The target is a SnoaL-like domain-containing protein.

Target sequence: MNANQDTLAMLTERLAALEAESAVRRTMARYMALCDVPSGVLEGETLAALFCANAIWEGIGPQYANKFGRLTGHAEILAMLTRYLPPSPHFSVNVHFLTSESIDVQGASAKGRWIMLQASGYVDAPAELISARLEVDFAPADNGRDWFITHFRTERLFDAPWQVNARKPHP

Starting minibinder sequence: GENERRFRREIARALKGKSPDEKIEILRLIIEERKIQLEAAEKGGYPPDLIRQIRSLLDETEKALAEAEVRRAAADAASQ

Structure prediction before any mutation:
């Protein structure tokens, strides 16, 4: 083994880690865009492609553990995630912002953390801002390019009233 | 209503500028995911009007797939 082969191996490993981080970030951006109302995804992507077959999606903490529990596999996860998507009239607007990103890649696994802010307008209820902590695990997908979610954990941090187009109150 | 119009606009945006092969792939993916939505809505006892809306939009999307498949076949024949 020589110095050129050692350098190439090291650079290849570093590139793979950077590519994995980029793929994780892309998967989370796609997840949020697919959950948005109106949707932010224009390329025919699906929620199913973002999760491994036996993925876990769960709410944690006092609000979300009771509200969502723990869902396993595509059928349960997609049923929950699509419940209020169009054509459902539930949301007038629902947009997600990912902040405070931390992604750690370790070989064939990755862990990401975000603080999410969500602005939700409802047809039949007052609008609200919702913040949640996300802790998400990832692994490479079979297509050699993407990384998919293996375990998604969300904890509600706070919510607050919001008005979608705030103006002076009418009597 | 407005979310039905959003659904149609989202599909139109996803297909704009796509090749016949790309359109078919996109439509198949949308149909697969919306079938899961429909099944969940039926099992979950959603309002009947909402279930009908989901089914109607799914049928419309399946017709769009069939039309895209016809156009792809015509394009393949023309390029021989």
């Amino acid at each position: 083994m020589n110095a050129n082969q050692d350098t190439l191996a090291m650079l290849t490993e570093r590139l793979a880690a950077l590519e994995a981080e980029s793929a994780v970030r892309r998967t989370m951006a796609r997840y949020m865009a697919l959950c948005d109302v109106p949707s932010g995804v224009l390329e025919g992507e699906t929620l199913a492609a973002l999760f491994c077959a036996n993925a876990i999606w769960e709410g944690i903490g006092p609000q979300y553990a009771n509200k969502f529990g723990r869902l396993t596999g595509h059928a349960e996860i997609l049923a929950m995630l699509t419940r209020y998507l169009p054509p459902s009239p539930h949301f007038s607007v629902n947009v997600h912002f990912l902040t405070s990103e931390s992604i750690d890649v370790q070989g064939a696994s990755a862990k990401g953390r975000w603080i999410m802010l969500q602005a939700s307008g409802y047809v039949d209820a007052p609008a609200e801002l919702i913040s949640a902590r996300l802790e998400v695990d990832f692994a490479p997908a079979d297509n050699g390019r993407d990384w998919f979610i293996t375990h998604f954990r969300t904890e509600r941090l706070f919510d607050a009233p919001w008005q979608v187009n705030a103006r002076k109150p009418h009597p | 209503g407005e979310n039905e119009r959003r659904f149609r606009r989202e599909i139109a945006r996803a297909l704009k500028g796509k090749s016949p092969d790309e359109k078919i792939e996109i439509l198949r993916l949308i149909i697969e995911e919306r079938k899961i939505q429909l099944e969940a809505a039926e099992k979950g006892g959603y309002p009947p009007d909402l279930i009908r809306q989901i089914r109607s939009l799914l049928d419309e999307t399946e017709k769009a797939l069939a039309e895209a498949e016809v156009r792809r076949a015509a394009a393949d024949a023309a390029s021989q």

All structures and binding outcomes described here are computed predictions rather than experimental measurements.

## Step 1: E10L and R34M

Together, E10L and R34M score far below the starting design, which remains the parent. In the parent, binder Glu10 in helix 1 rests against target Ser39 and hydrogen-bonds to its backbone, while binder Arg34 in helix 2 bonds to the backbone of target Pro86. The variant cannot be placed with confidence. Neither nonpolar replacement can reproduce those polar contacts, but their separate effects are unknown.

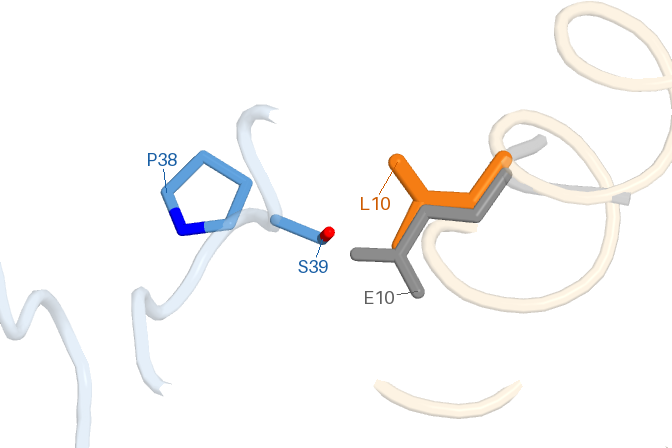
E10L near target Pro38 and Ser39, overlaid on the parent's pose, with the old side chain gray, the new one orange and target residues blue. Only one of the repeated predictions is pictured each time, with dashes for its possible hydrogen bonds; the discussion ignores those that don't recur across predictions.

## Step 2: E33R

E33R is predicted to be very harmful and is discarded. Binder Glu33, in helix 2, lies against target Thr46 and hydrogen-bonds to the backbone of Leu47, where a target helix begins. Exposed backbone NH groups at the start of a helix generally welcome a carboxylate. Arginine is longer, positive and a hydrogen-bond donor, which may explain why no reliable pose emerges.

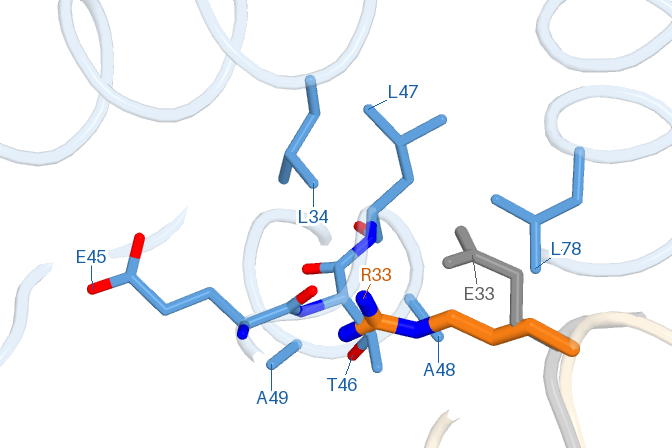
E33R overlaid on the parent's pose, near target Thr46, Leu47 and Ala48.

## Step 3: R13D and L29T

The pair R13D and L29T underperforms badly in silico, so the parent stands. Binder Arg13, in helix 1, bonds to the backbone of target Ser39 and touches Leu42, and binder Leu29, in helix 2, leans on target Thr46. Both replacements are shorter, and aspartate also reverses the charge. Either could account for the variant's uncertain placement.

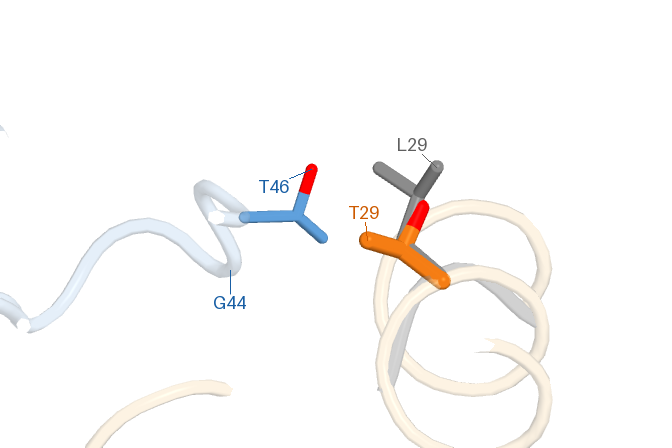
L29T overlaid on the parent's pose, beside target Gly44 and Thr46.

## Step 4: E33H

E33H scores below the parent and is not kept. Histidine can accept a hydrogen bond, but its rigid, mostly neutral ring is probably a poor stand-in for the flexible carboxylate that meets the backbone of target Leu47. The prediction settles on no dependable pose.

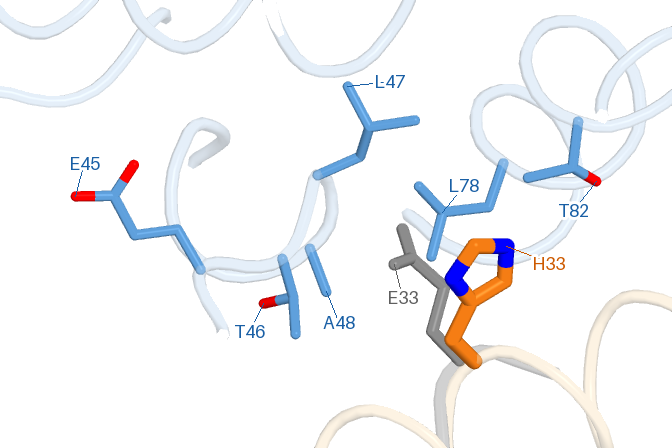
E33H overlaid on the parent's pose, near target Thr46, Leu47 and Leu78.

## Step 5: E33D

The conservative substitution E33D is predicted to be harmful, and the parent keeps Glu33. Aspartate preserves the negative charge but is one methylene shorter, and the pose is again uncertain. Charge alone therefore seems insufficient: the side chain probably also needs the length to reach past target Thr46 to the Leu47 backbone.

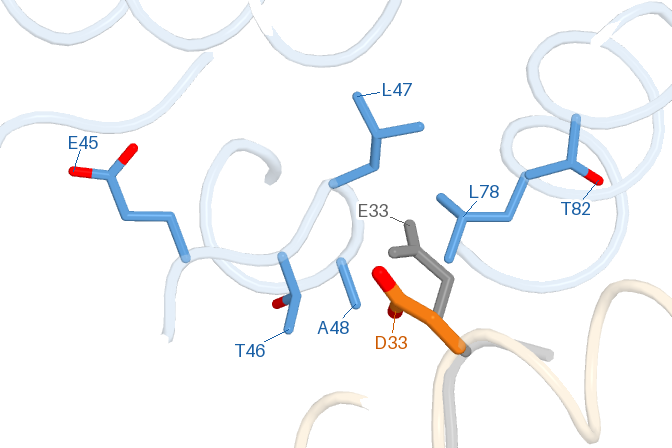
E33D with target Thr46, Leu47 and Ala48 among the surrounding residues.

## Step 6: E33I

E33I underperforms the parent in silico and is dropped. Isoleucine could in principle supply nonpolar contact with target Thr46, but its side chain cannot hydrogen-bond to Leu47. The lack of a trustworthy pose suggests that packing cannot substitute for that bond.

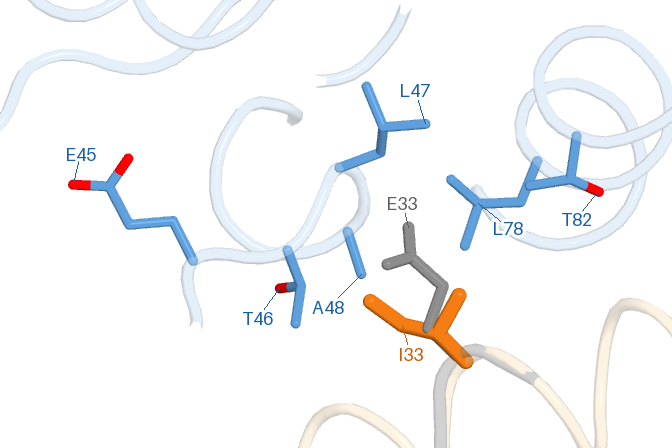
E33I overlaid on the parent's pose, near target Thr46, Leu47 and Leu78.

## Step 7: E33V

With E33V, the design scores below the parent, which is retained. Valine offers neither glutamate's reach nor a polar group for the target Leu47 backbone, and its branched shape is less favorable in a helix. Any of these could contribute to the poorly defined complex.

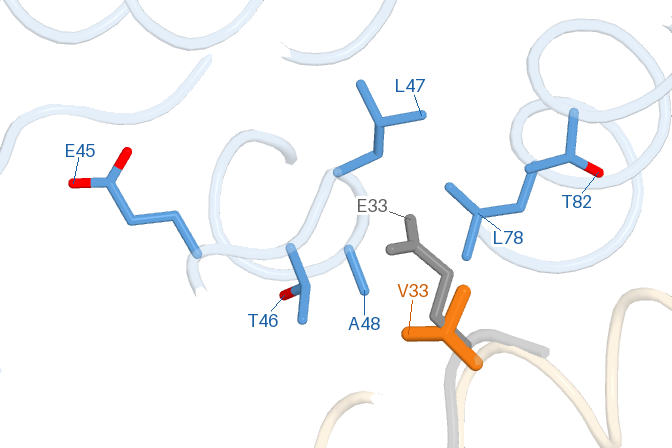
E33V overlaid on the parent's pose, near target Thr46, Leu47 and Ala48.

## Step 8: E33F

E33F is predicted to be harmful and is set aside. Target Leu47 and Leu78 offer hydrophobic surface nearby, yet the aromatic ring yields no convincing pose. Taken together, the substitutions at binder position 33 suggest that this site needs both the length and the hydrogen-bond-accepting tip of glutamate.

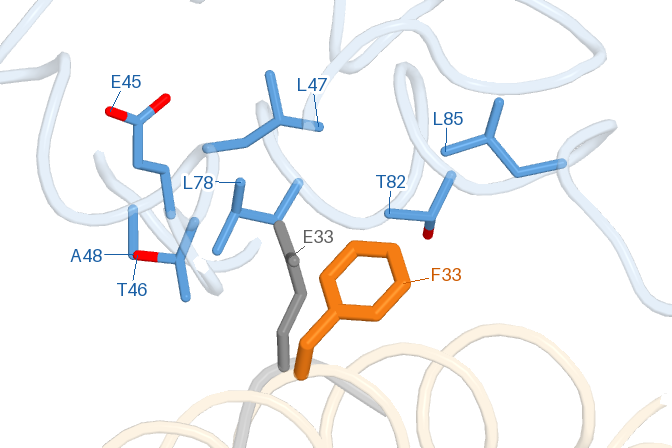
E33F overlaid on the parent's pose, near target Leu47, Leu78, Thr82 and Leu85.

## Step 9: Y46E

Y46E outperforms the parent in silico and becomes the new parent. Binder Tyr46, in the loop between helices 2 and 3, rests against target Arg83, whereas Glu46 forms a salt bridge with it. The gain plausibly comes from giving this positive side chain a partner of opposite charge.

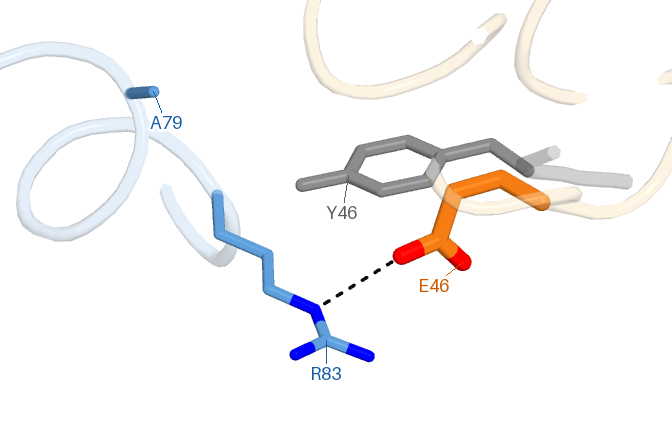
Y46E beside target Ala79 and Arg83.

## Step 10: Q37L

Q37L scores far below the parent and is rejected. In the parent, binder Gln37 in helix 2 sits against target Thr82 and hydrogen-bonds to the backbones of Thr82 and Leu85, where a target helix gives way to a loop. Leucine has similar bulk but no amide, and the variant has no reliable placement. Those backbone groups apparently need a polar partner.

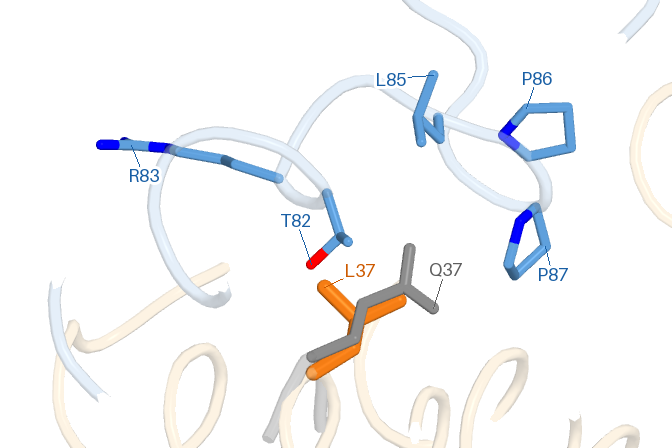
Q37L near target Thr82, Leu85 and Pro86.

## Step 11: E4D and R13H

Combining E4D and R13H is predicted to make little difference, so neither is carried forward. Binder Glu4 only grazes target Pro87, and Asp4 has no persistent contact. Binder His13 still touches target Leu42 but lacks the bonds that Arg13 makes to the Ser39 and Val41 backbones. Also lost are the contacts of binder Asn3, Arg6 and Glu10 with target Ser88, Ser92 and Ser39, respectively. That these losses cost so little suggests that these helix 1 contacts are secondary.

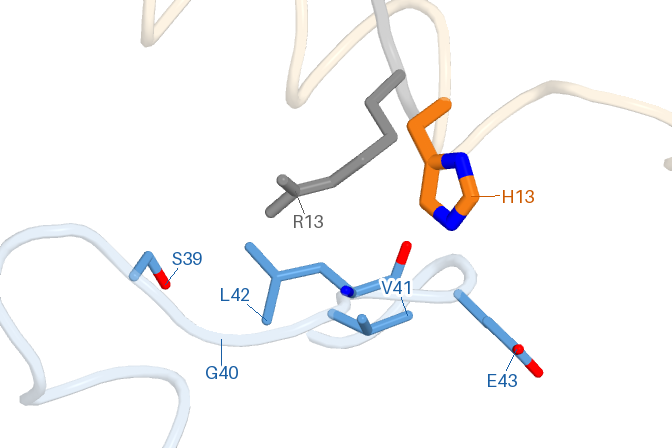
R13H beside the target stretch from Ser39 to Glu43.

## Step 12: K18H and G44D

The pair K18H and G44D is predicted to be helpful, and both substitutions enter the parent. Binder Lys18, in the loop after helix 1, forms a salt bridge with target Glu43, while His18 bonds to that residue's backbone instead. At the end of binder helix 2, Gly44 has no lasting contact, but Asp44 forms a salt bridge with target Arg83.

The pose also shifts. Binder Ala14 gains a backbone-to-backbone bond with target Gly44, binder Glu32 bonds to target His74, and binder Ile36 meets target Ala75. Binder Asn3 loses its hold on target Pro86, Pro87 and Ser88. The new salt bridge fits the result of step 9, but its effect cannot be separated from that of K18H or the shift.

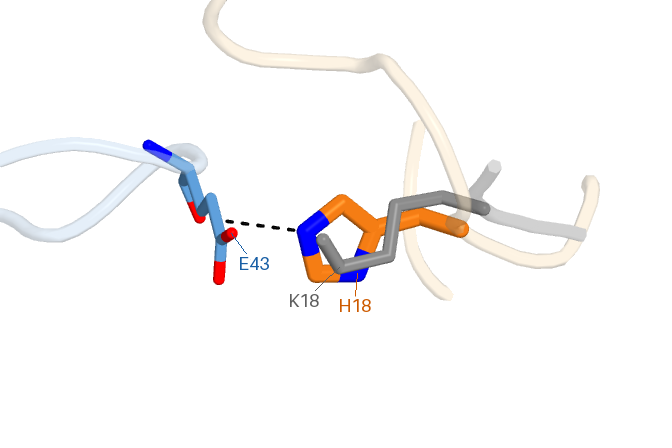
K18H beside target Glu43, with the old binder overlaid on the new pose.

## Step 13: L50V

L50V scores above the parent and replaces it. In binder helix 3, leucine and valine both lie against target Pro87 and Ser88, so the local contacts do not explain the gain. The differences are elsewhere: binder Leu29 moves from target Thr46 to Ala49, binder Ile30 takes up Thr46, and binder Ala14 and His18 lose their bonds to the backbones of target Gly44 and Glu43. The smaller side chain may let helix 2 settle more comfortably.

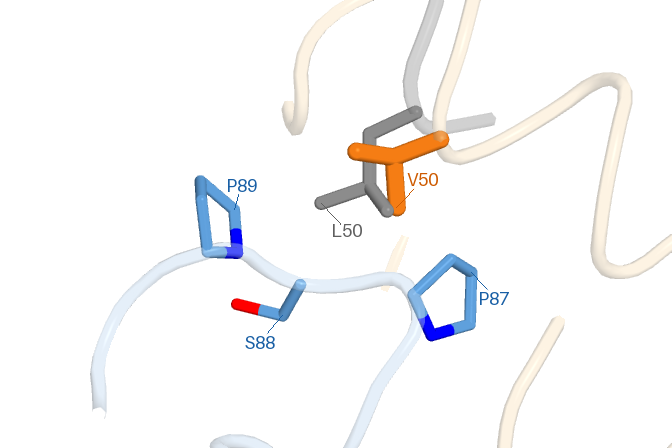
L50V beside target Pro87, Ser88 and Pro89.

## Step 14: E33V and V50E

Made together, E33V and V50E underperform the parent by a wide margin in silico, and neither is kept. Binder Glu33 packs against target Thr46 and Leu47 and bonds to the Leu47 and Ala48 backbones, whereas Val33 touches Thr82 in a different pose. Binder position 50 likewise leaves target Pro87 and Ser88 for His90. E33V is already unfavorable alone on an earlier parent in step 7, so it probably contributes, while the share due to V50E is unknown.

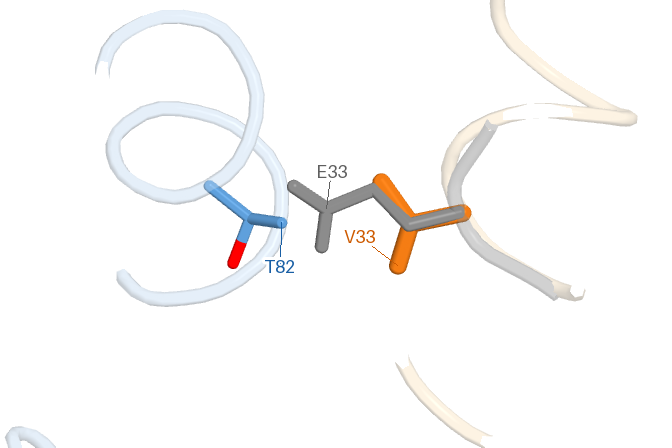
E33V beside target Thr82, with the old binder overlaid on the new pose.

## Step 15: D49E

D49E is predicted to be harmless but no help, and the parent is unchanged. Neither aspartate nor glutamate at this position in binder helix 3 makes sustained contact with the target. A slightly longer side chain with the same charge would be expected to matter little here.

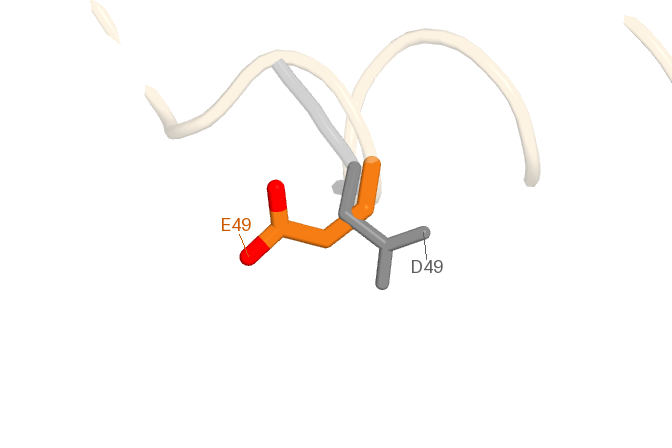
D49E, with no target residue close enough to be drawn.

## Step 16: E32L

E32L scores about level with the parent and is not adopted. Binder Glu32, in helix 2, both touches and hydrogen-bonds to target His74. Leu32 keeps the packing without the bond, and binder Glu33 gains a contact with target Leu78. The bond to His74 thus appears dispensable, or its loss is offset by packing.

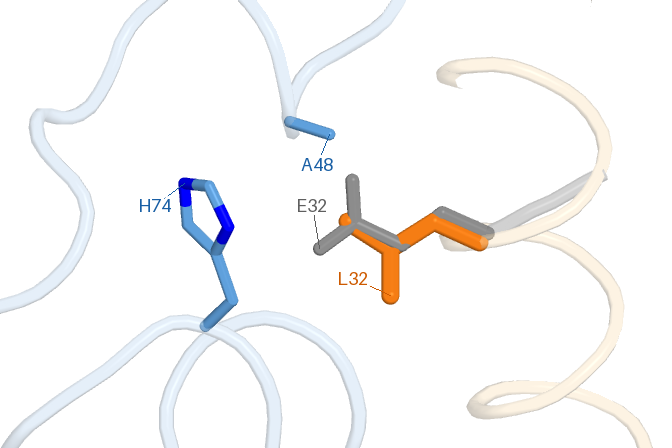
E32L beside target Ala48 and His74.

## What the target wants from a binder

The best design is the one from step 13, carrying K18H, G44D, Y46E and L50V. It scores far above the starting design, and its interface is predicted with confidence.

Final minibinder sequence: GENERRFRREIARALKGHSPDEKIEILRLIIEERKIQLEAAEKDGEPPDVIRQIRSLLDETEKALAEAEVRRAAADAASQ

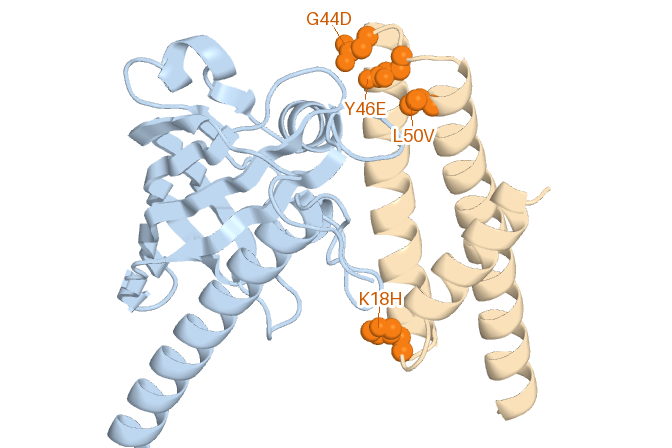
The whole final complex, with the target pale blue, the binder pale orange and side chains that differ from the start shown as orange spheres.

The predictions favor an interface carried by binder helix 2, with two polar anchors on the target's backbone. Glu33 bonds to target Leu47 and Ala48, and every replacement tried is unfavorable, even aspartate. Gln37 lies against target Thr82 and, in the final model, bonds to the backbone of Pro86; a hydrogen-bonding side chain appears necessary there.

An acidic residue facing target Arg83 is also favored. Binder Glu46 fills this role when first introduced, but in the final model the salt bridge belongs to Asp44, and neither Glu46 nor His18 keeps a steady target contact.

Nonpolar side chains surround these anchors. Binder Leu29 covers target Ala48 and Ala49, Ile30 meets Thr46, Ile36 spans His74, Ala75, Leu78 and Ala79, and Ala40 sits against Ala79. In helix 3, binder Val50, Gln53 and Ile54 gather around target Pro87, with valine preferred to leucine at position 50. Most of these packing positions are not varied individually, so their ideal side chains remain open.

Binder positions 32 and 49 tolerate the substitutions tried, as do 4 and 13 when changed together to aspartate and histidine. The predictions argue against the pairs E10L with R34M and R13D with L29T, and most clearly against shortening Glu33, reversing its charge, or trading either backbone anchor for a hydrophobic side chain.